# Tuning a minibinder against a DUF402 protein

The target is a DUF402 domain-containing protein from Coprobacillaceae.

Target sequence: MYDFRFDTKLMQSFVGLQITSYKCTDTITEMVDIQIGDNVYCLINEYEELDYFLLENENTVYRISDSYRNGPDNTQITVNVNQIISKVILLNEHIVLEKNDRISYDVWDTKAIIFSLNDYELCFIKEDCWFSEKIEILKGKDLLNHIFDEQGILDDFIDMKDGMAELNNEIVVFI

Starting binder: SEEFRELVKKINTKEDQKALRVAFFKVGFMLEDGASKEEIVEFLEDAGYSEDVRLVVLYQVYFR

Every structure and outcome here reflects a computer prediction of the interface, not a laboratory measurement.

## 1. R21->N

Binder R21, in helix 2, forms salt bridges with target E93 and D128 and lies against W130, close to the like-charged K111. Replacing it is computed to be roughly neutral, so the starting design remains the reference, the best design so far. Asparagine hydrogen-bonds to target W130, including its backbone, which may offset the lost salt bridges.

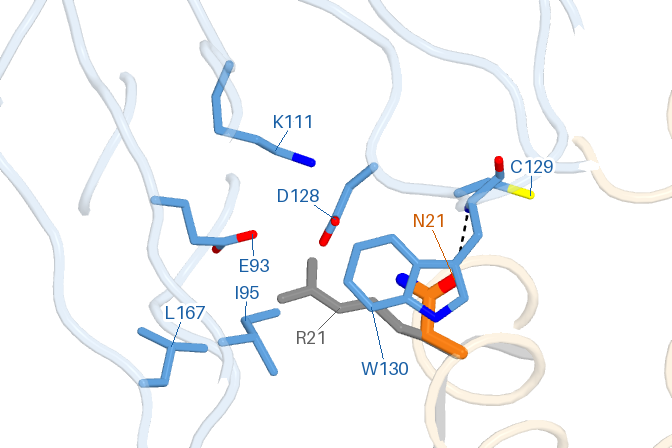
R21->N near target E93, D128 and W130, with the old side chain gray, the new one orange and target residues blue. In every panel, a dashed line is a polar contact in that particular model; only those that persist from model to model count as bonds in the text.

## 2. Q17->R

Also in helix 2, binder Q17 hydrogen-bonds to target E127 and touches C129. The change is computed to be favorable and becomes the reference. Arginine makes a salt bridge with E127 while lying along D128 and C129, so its charge probably suits this acidic loop. Binder I11 also gains contact with target C129, and binder L20 with target W130.

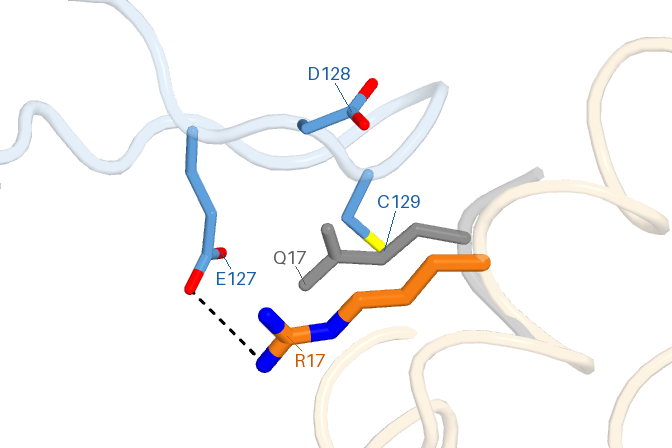
Q17->R beside target E127, D128 and C129.

## 3. R5->Q + F24->M + K26->M

In helix 1, binder R5 meets target Y47 and E133. In helix 2, F24 rests against target Y52, W130 and F131, and K26 against F157 and M160. This candidate is computed to be strongly unfavorable. Q5 hydrogen-bonds to target Y47 and the F131 backbone but cannot form a salt bridge, while M24 loses Y52 and M26 loses F157. Thinner aromatic packing may be responsible, though no change is tested alone.

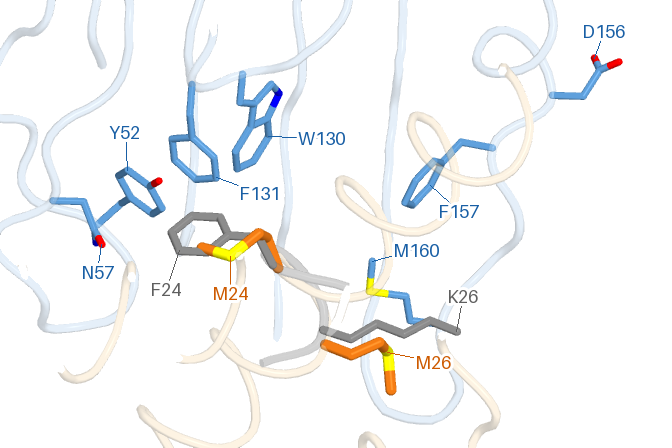
F24->M and K26->M among target Y52, W130, F131, F157 and M160.

## 4. F24->Y + E42->K

Binder F24 sits among target Y52, W130 and F131, whereas E42, in helix 3, has no lasting contact with the target. Together the changes are computed to be favorable, and both enter the reference. Tyrosine keeps the aromatic contacts and adds hydrogen bonds to target Y52 and N57. Its hydroxyl is a plausible explanation, but K42, although still out of contact, could contribute through overall charge.

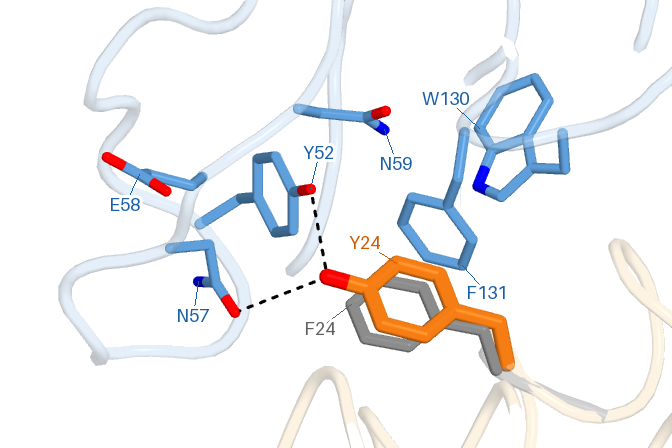
F24->Y with target Y52, N57, W130 and F131.

## 5. R21->N

In the present reference, binder R21 pairs with target E93 and leans on W130, near K111. Here asparagine is computed to be very unfavorable. It hydrogen-bonds to W130 as before and touches target I153, but the E93 salt bridge goes, as do the contacts that binder I11 and L20 gained with R17. The same change was neutral in candidate 1, so R21 may help support the newer arrangement around this target loop.

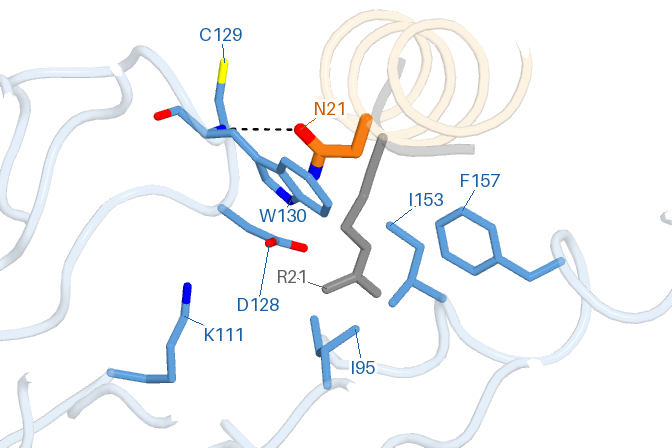
R21->N near target K111, W130 and I153.

## 6. F25->I

From helix 2, binder F25 reaches into a hydrophobic pocket formed by target F53, I95, L97, Y105, W130, F157 and M160. The swap is computed to be unfavorable. Isoleucine loses F53, I95 and Y105, which suggests that a smaller, branched side chain cannot fill the space as the ring does.

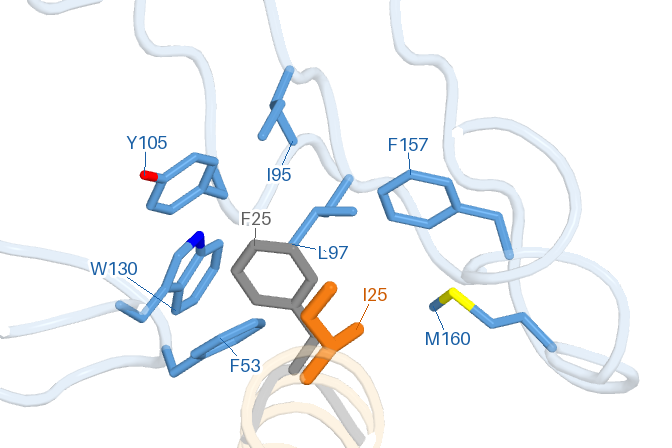
F25->I amid target F53, I95, L97, Y105, W130 and F157.

## 7. R21->N + L31->V

Binder R21 contacts target E93 and W130, and L31, late in helix 2, touches target L55. The pair is computed to be markedly unfavorable. V31 still reaches L55, while N21 again trades the salt bridge for hydrogen bonds to W130. Given candidate 5, the asparagine could account for the result by itself.

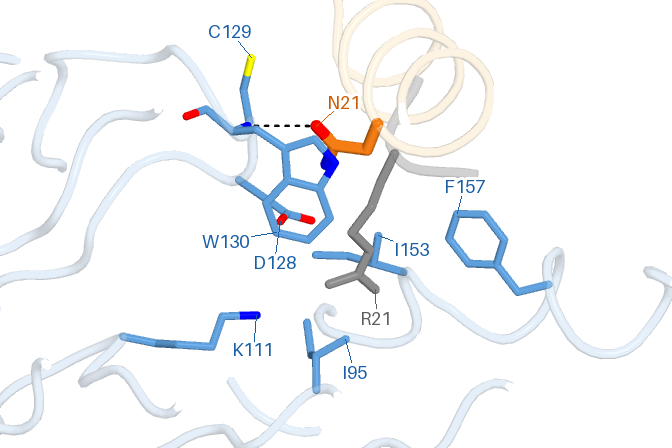
R21->N beside target D128, C129 and W130.

## 8. Y24->F + F25->I + K26->Q

Binder Y24 hydrogen-bonds to target Y52 and N57, F25 fills the hydrophobic pocket, and K26 touches target M160. This combination is computed to be unfavorable. F24 keeps its aromatic neighbors without the hydrogen bonds, I25 misses target I95 and Y105, and Q26 stays on M160. F25->I was already a setback alone, so little can be concluded about the other changes.

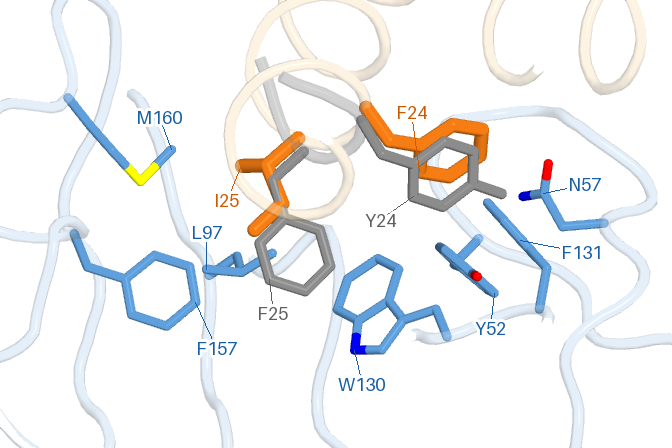
F25->I and Y24->F with target Y52, N57, L97, W130 and F157.

## 9. R17->K + K18->P + F25->L

Binder R17 pairs with target E127, K18 lies against target D156, and F25 occupies the pocket. The result is computed to be heavily unfavorable. K17 preserves the salt bridge, but P18 only grazes target D128, and L25 loses target I95 and M160. Proline may strain helix 2 and leucine may underfill the pocket, though these effects cannot be separated.

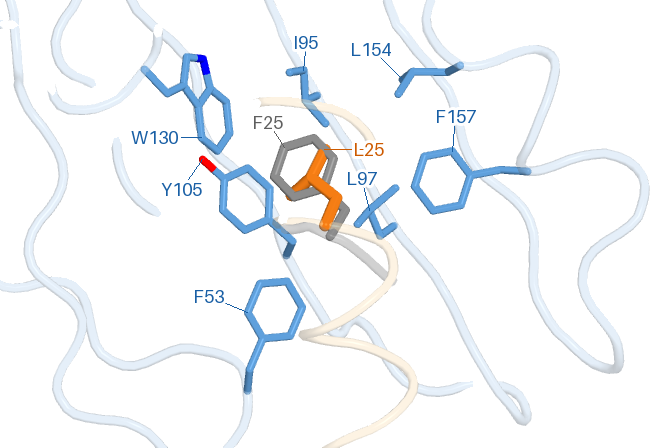
F25->L surrounded by target F53, I95, L97, Y105, W130 and F157.

## 10. D52->E + R64->H

Binder D52, in helix 4, makes no consistent target contact, and the C-terminal R64 forms a salt bridge with target E58. The candidate is computed to make little difference, and the reference stands. E52 remains out of contact and H64 only brushes E58. That terminal salt bridge seems dispensable, perhaps because chain ends are mobile.

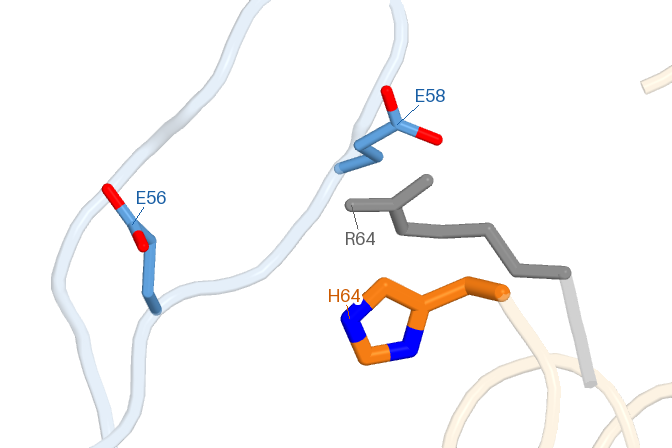
R64->H near target E56 and E58.

## 11. L20->H + V22->I + L31->H

Along helix 2, binder L20 touches target W130 and F131, V22 touches target D156, and L31 touches target L55. These changes are computed to be strongly unfavorable as a group. Both histidines keep the old partners, but I22 has only a faint contact with D156, and binder F4, V8 and I11 lose contacts. Polar histidine may suit the aromatic patch less well than leucine, but the contacts single out no cause.

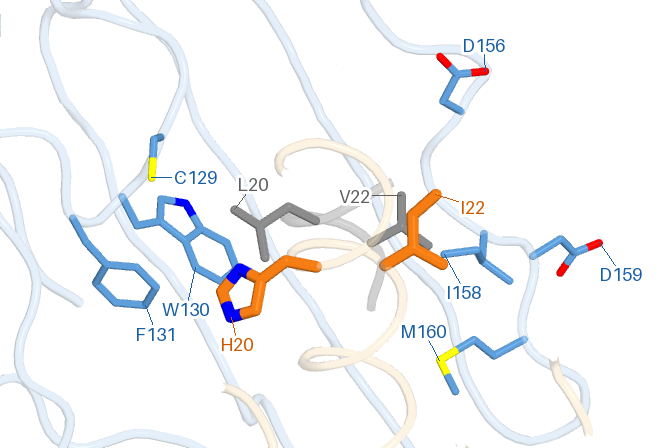
L20->H and V22->I with target W130, F131 and D156.

## 12. R17->L + K18->F

Binder R17 has its salt bridge to target E127, and K18 sits against target D156. Changing both is computed to be very unfavorable. L17 still touches E127 and C129 but cannot pair charges, and F18 turns to target L154. Losing positive charge beside these acidic patches is the likely problem, consistent with candidate 2.

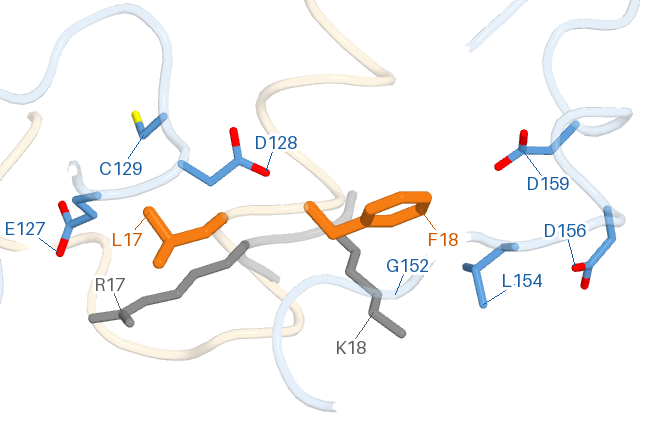
R17->L and K18->F near target E127, C129, L154 and D156.

## 13. L31->K

Binder L31 has target L55 as its partner. Lysine is computed to be about neutral and is not carried forward. It also rests on L55, presumably through its aliphatic stem, so this position appears to tolerate a charged tip.

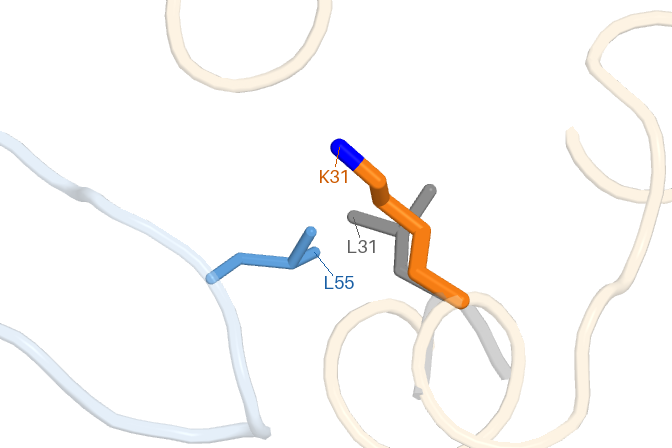
L31->K next to target L55.

## 14. K9->R + F29->L + E32->R

Binder K9, in helix 1, has no persistent target contact. In helix 2, F29 touches target F53, L97, E98, K99, S104 and M160, while E32 meets target F53 and L54 and hydrogen-bonds to S104. The set is computed to be favorable and becomes the reference.

R9 stays out of contact. L29 gives up target E98 and S104 and gains F157, and R32 keeps the S104 hydrogen bond despite lying against the like-charged target R102. Binder Y24 shifts too, now touching target F53 and hydrogen-bonding to N59. A better hydrophobic fit at position 29 is plausible, but this candidate alone cannot assign credit.

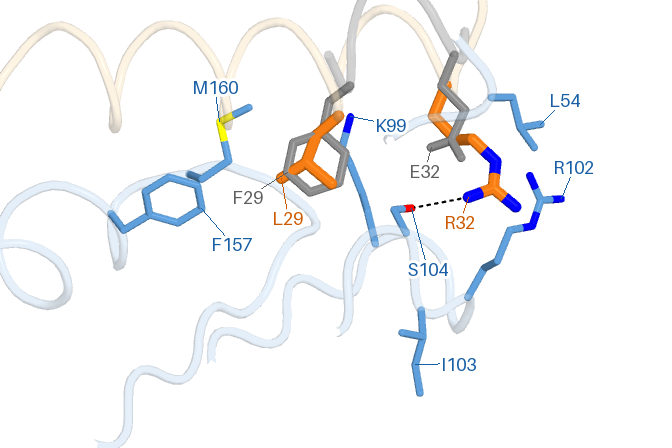
F29->L and E32->R with target L54, K99, R102, S104, F157 and M160.

## 15. L29->F

Binder L29 nestles against target F53, L97, K99, F157 and M160. Restoring phenylalanine is computed to be strongly unfavorable. The ring picks up target E98 but loses F53 and F157, and binder Y24 and F25 lose contact with target F53 and I95, respectively. This isolates position 29: in this background, leucine seems to let the neighboring rings seat better.

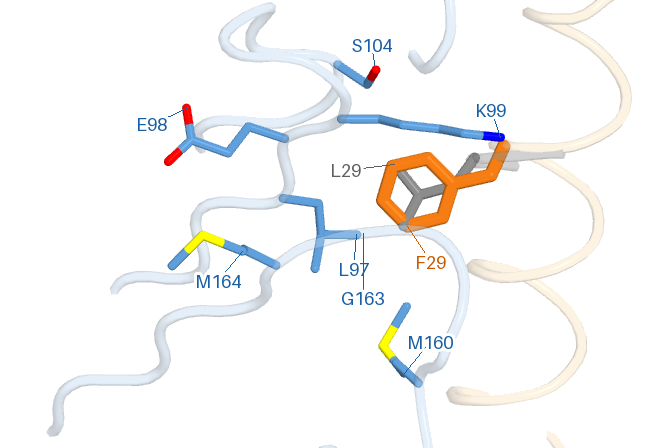
L29->F near target L97, E98, K99 and M160.

## 16. I11->W + R32->L + Q60->S

Binder I11, in the loop after helix 1, touches target C129, and R32 meets target L54, R102 and S104. Q60, in helix 4, hydrogen-bonds to target N57 and the E58 backbone and touches F131. This candidate is computed to be severely unfavorable. The prediction yields no reliable placement of the binder, so there are no new contacts to interpret. Crowding by tryptophan or lost hydrogen bonds are only guesses.

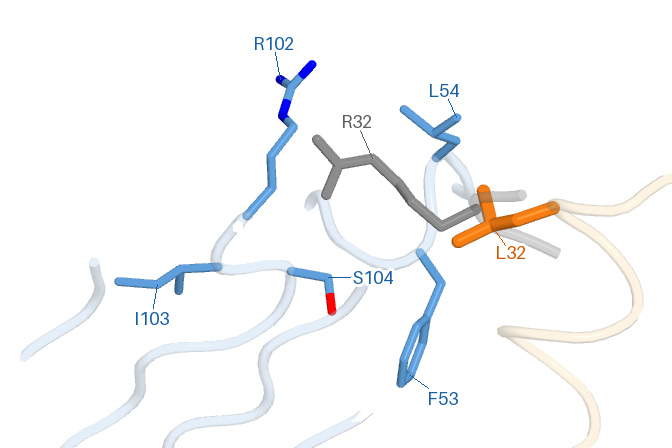
R32->L with target L54, R102 and S104.

## 17. F25->I

With L29 now nearby, binder F25 contacts target F53, I95, L97, Y105, W130 and F157. In this setting isoleucine is computed to be very unfavorable. As in candidate 6, it fails to reach I95 and Y105, again pointing to an underfilled pocket.

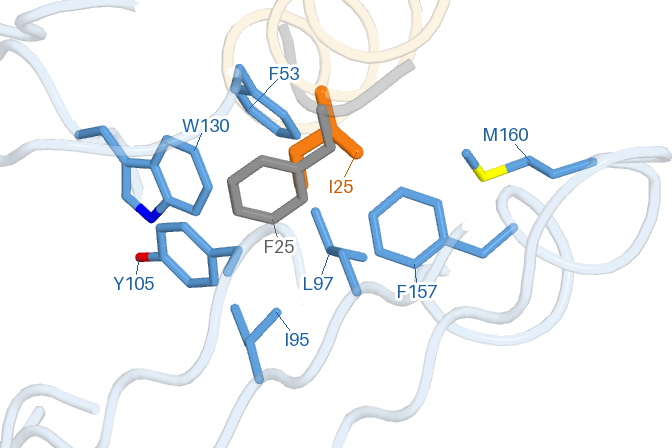
F25->I among target F53, I95, L97, Y105, W130 and F157.

## 18. L29->F + L31->V

Binder L29 lies by target F53, L97 and F157, and L31 by target L55. The combination is computed to be markedly unfavorable. V31 retains L55. F29 keeps F53 this time but again lacks F157, and binder Y24 again loses target F53. Candidate 15 suggests that phenylalanine is enough to explain the drop.

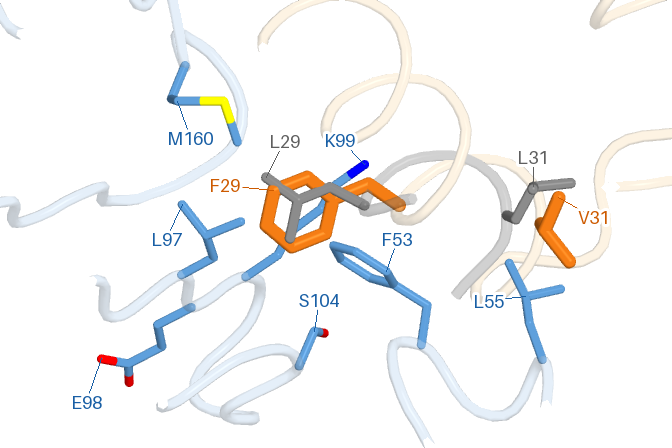
L29->F and L31->V with target F53, L55, L97, K99 and M160.

## 19. L7->K + R21->N + R32->E

Binder L7, in helix 1, has no stable target contact, R21 pairs with target E93, and R32 hydrogen-bonds to target S104 beside R102. The outcome is computed to be strongly unfavorable. K7 makes no lasting contact, and E32 keeps the S104 bond. N21 loses the salt bridge, and binder I11 and L20 lose target C129 and W130. That echoes candidate 5 and makes N21 the leading suspect, without clearing the others.

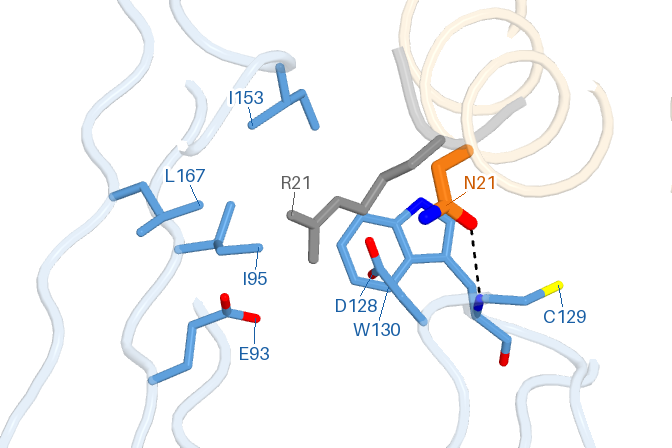
R21->N near target E93, C129 and W130.

## What the predictions favor

The best design is candidate 14, which carries K9->R + Q17->R + F24->Y + F29->L + E32->R + E42->K. It is computed to be far more favorable than the start, with a confidently predicted interface.

Final binder: SEEFRELVRKINTKEDRKALRVAYFKVGLMLRDGASKEEIVKFLEDAGYSEDVRLVVLYQVYFR

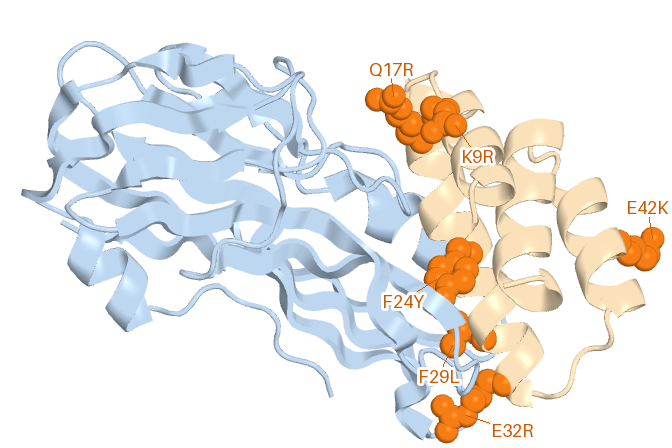
The final complex, with the target pale blue, the binder pale orange and the side chains that differ from the start as orange spheres.

Binder helix 2 carries most of the interface. The predictions favor phenylalanine at 25, reaching target I95 and Y105, and leucine at 29, against target F53 and F157. Tyrosine at 24 appears to suit the aromatic surface around target W130 and F131 while offering a hydrogen bond, although it was never tested alone. Arginine is favored at 17, facing target E127, and in the improved designs at 21, facing target E93.

Binder F4, V8, L20 and V56 cover target F131, and Q60 hydrogen-bonds to target N57 and E58, but their individual importance is untested. Positions 31, 52 and 64 tolerate at least some change, and the value of R9, R32 and K42 is unresolved.

The predictions argue against isoleucine at 25 and, in the final background, phenylalanine at 29 or asparagine at 21. On weaker evidence from combined changes, they also discourage proline in helix 2, histidine at 20, and hydrophobic replacements for the positive charges at 17 and 18.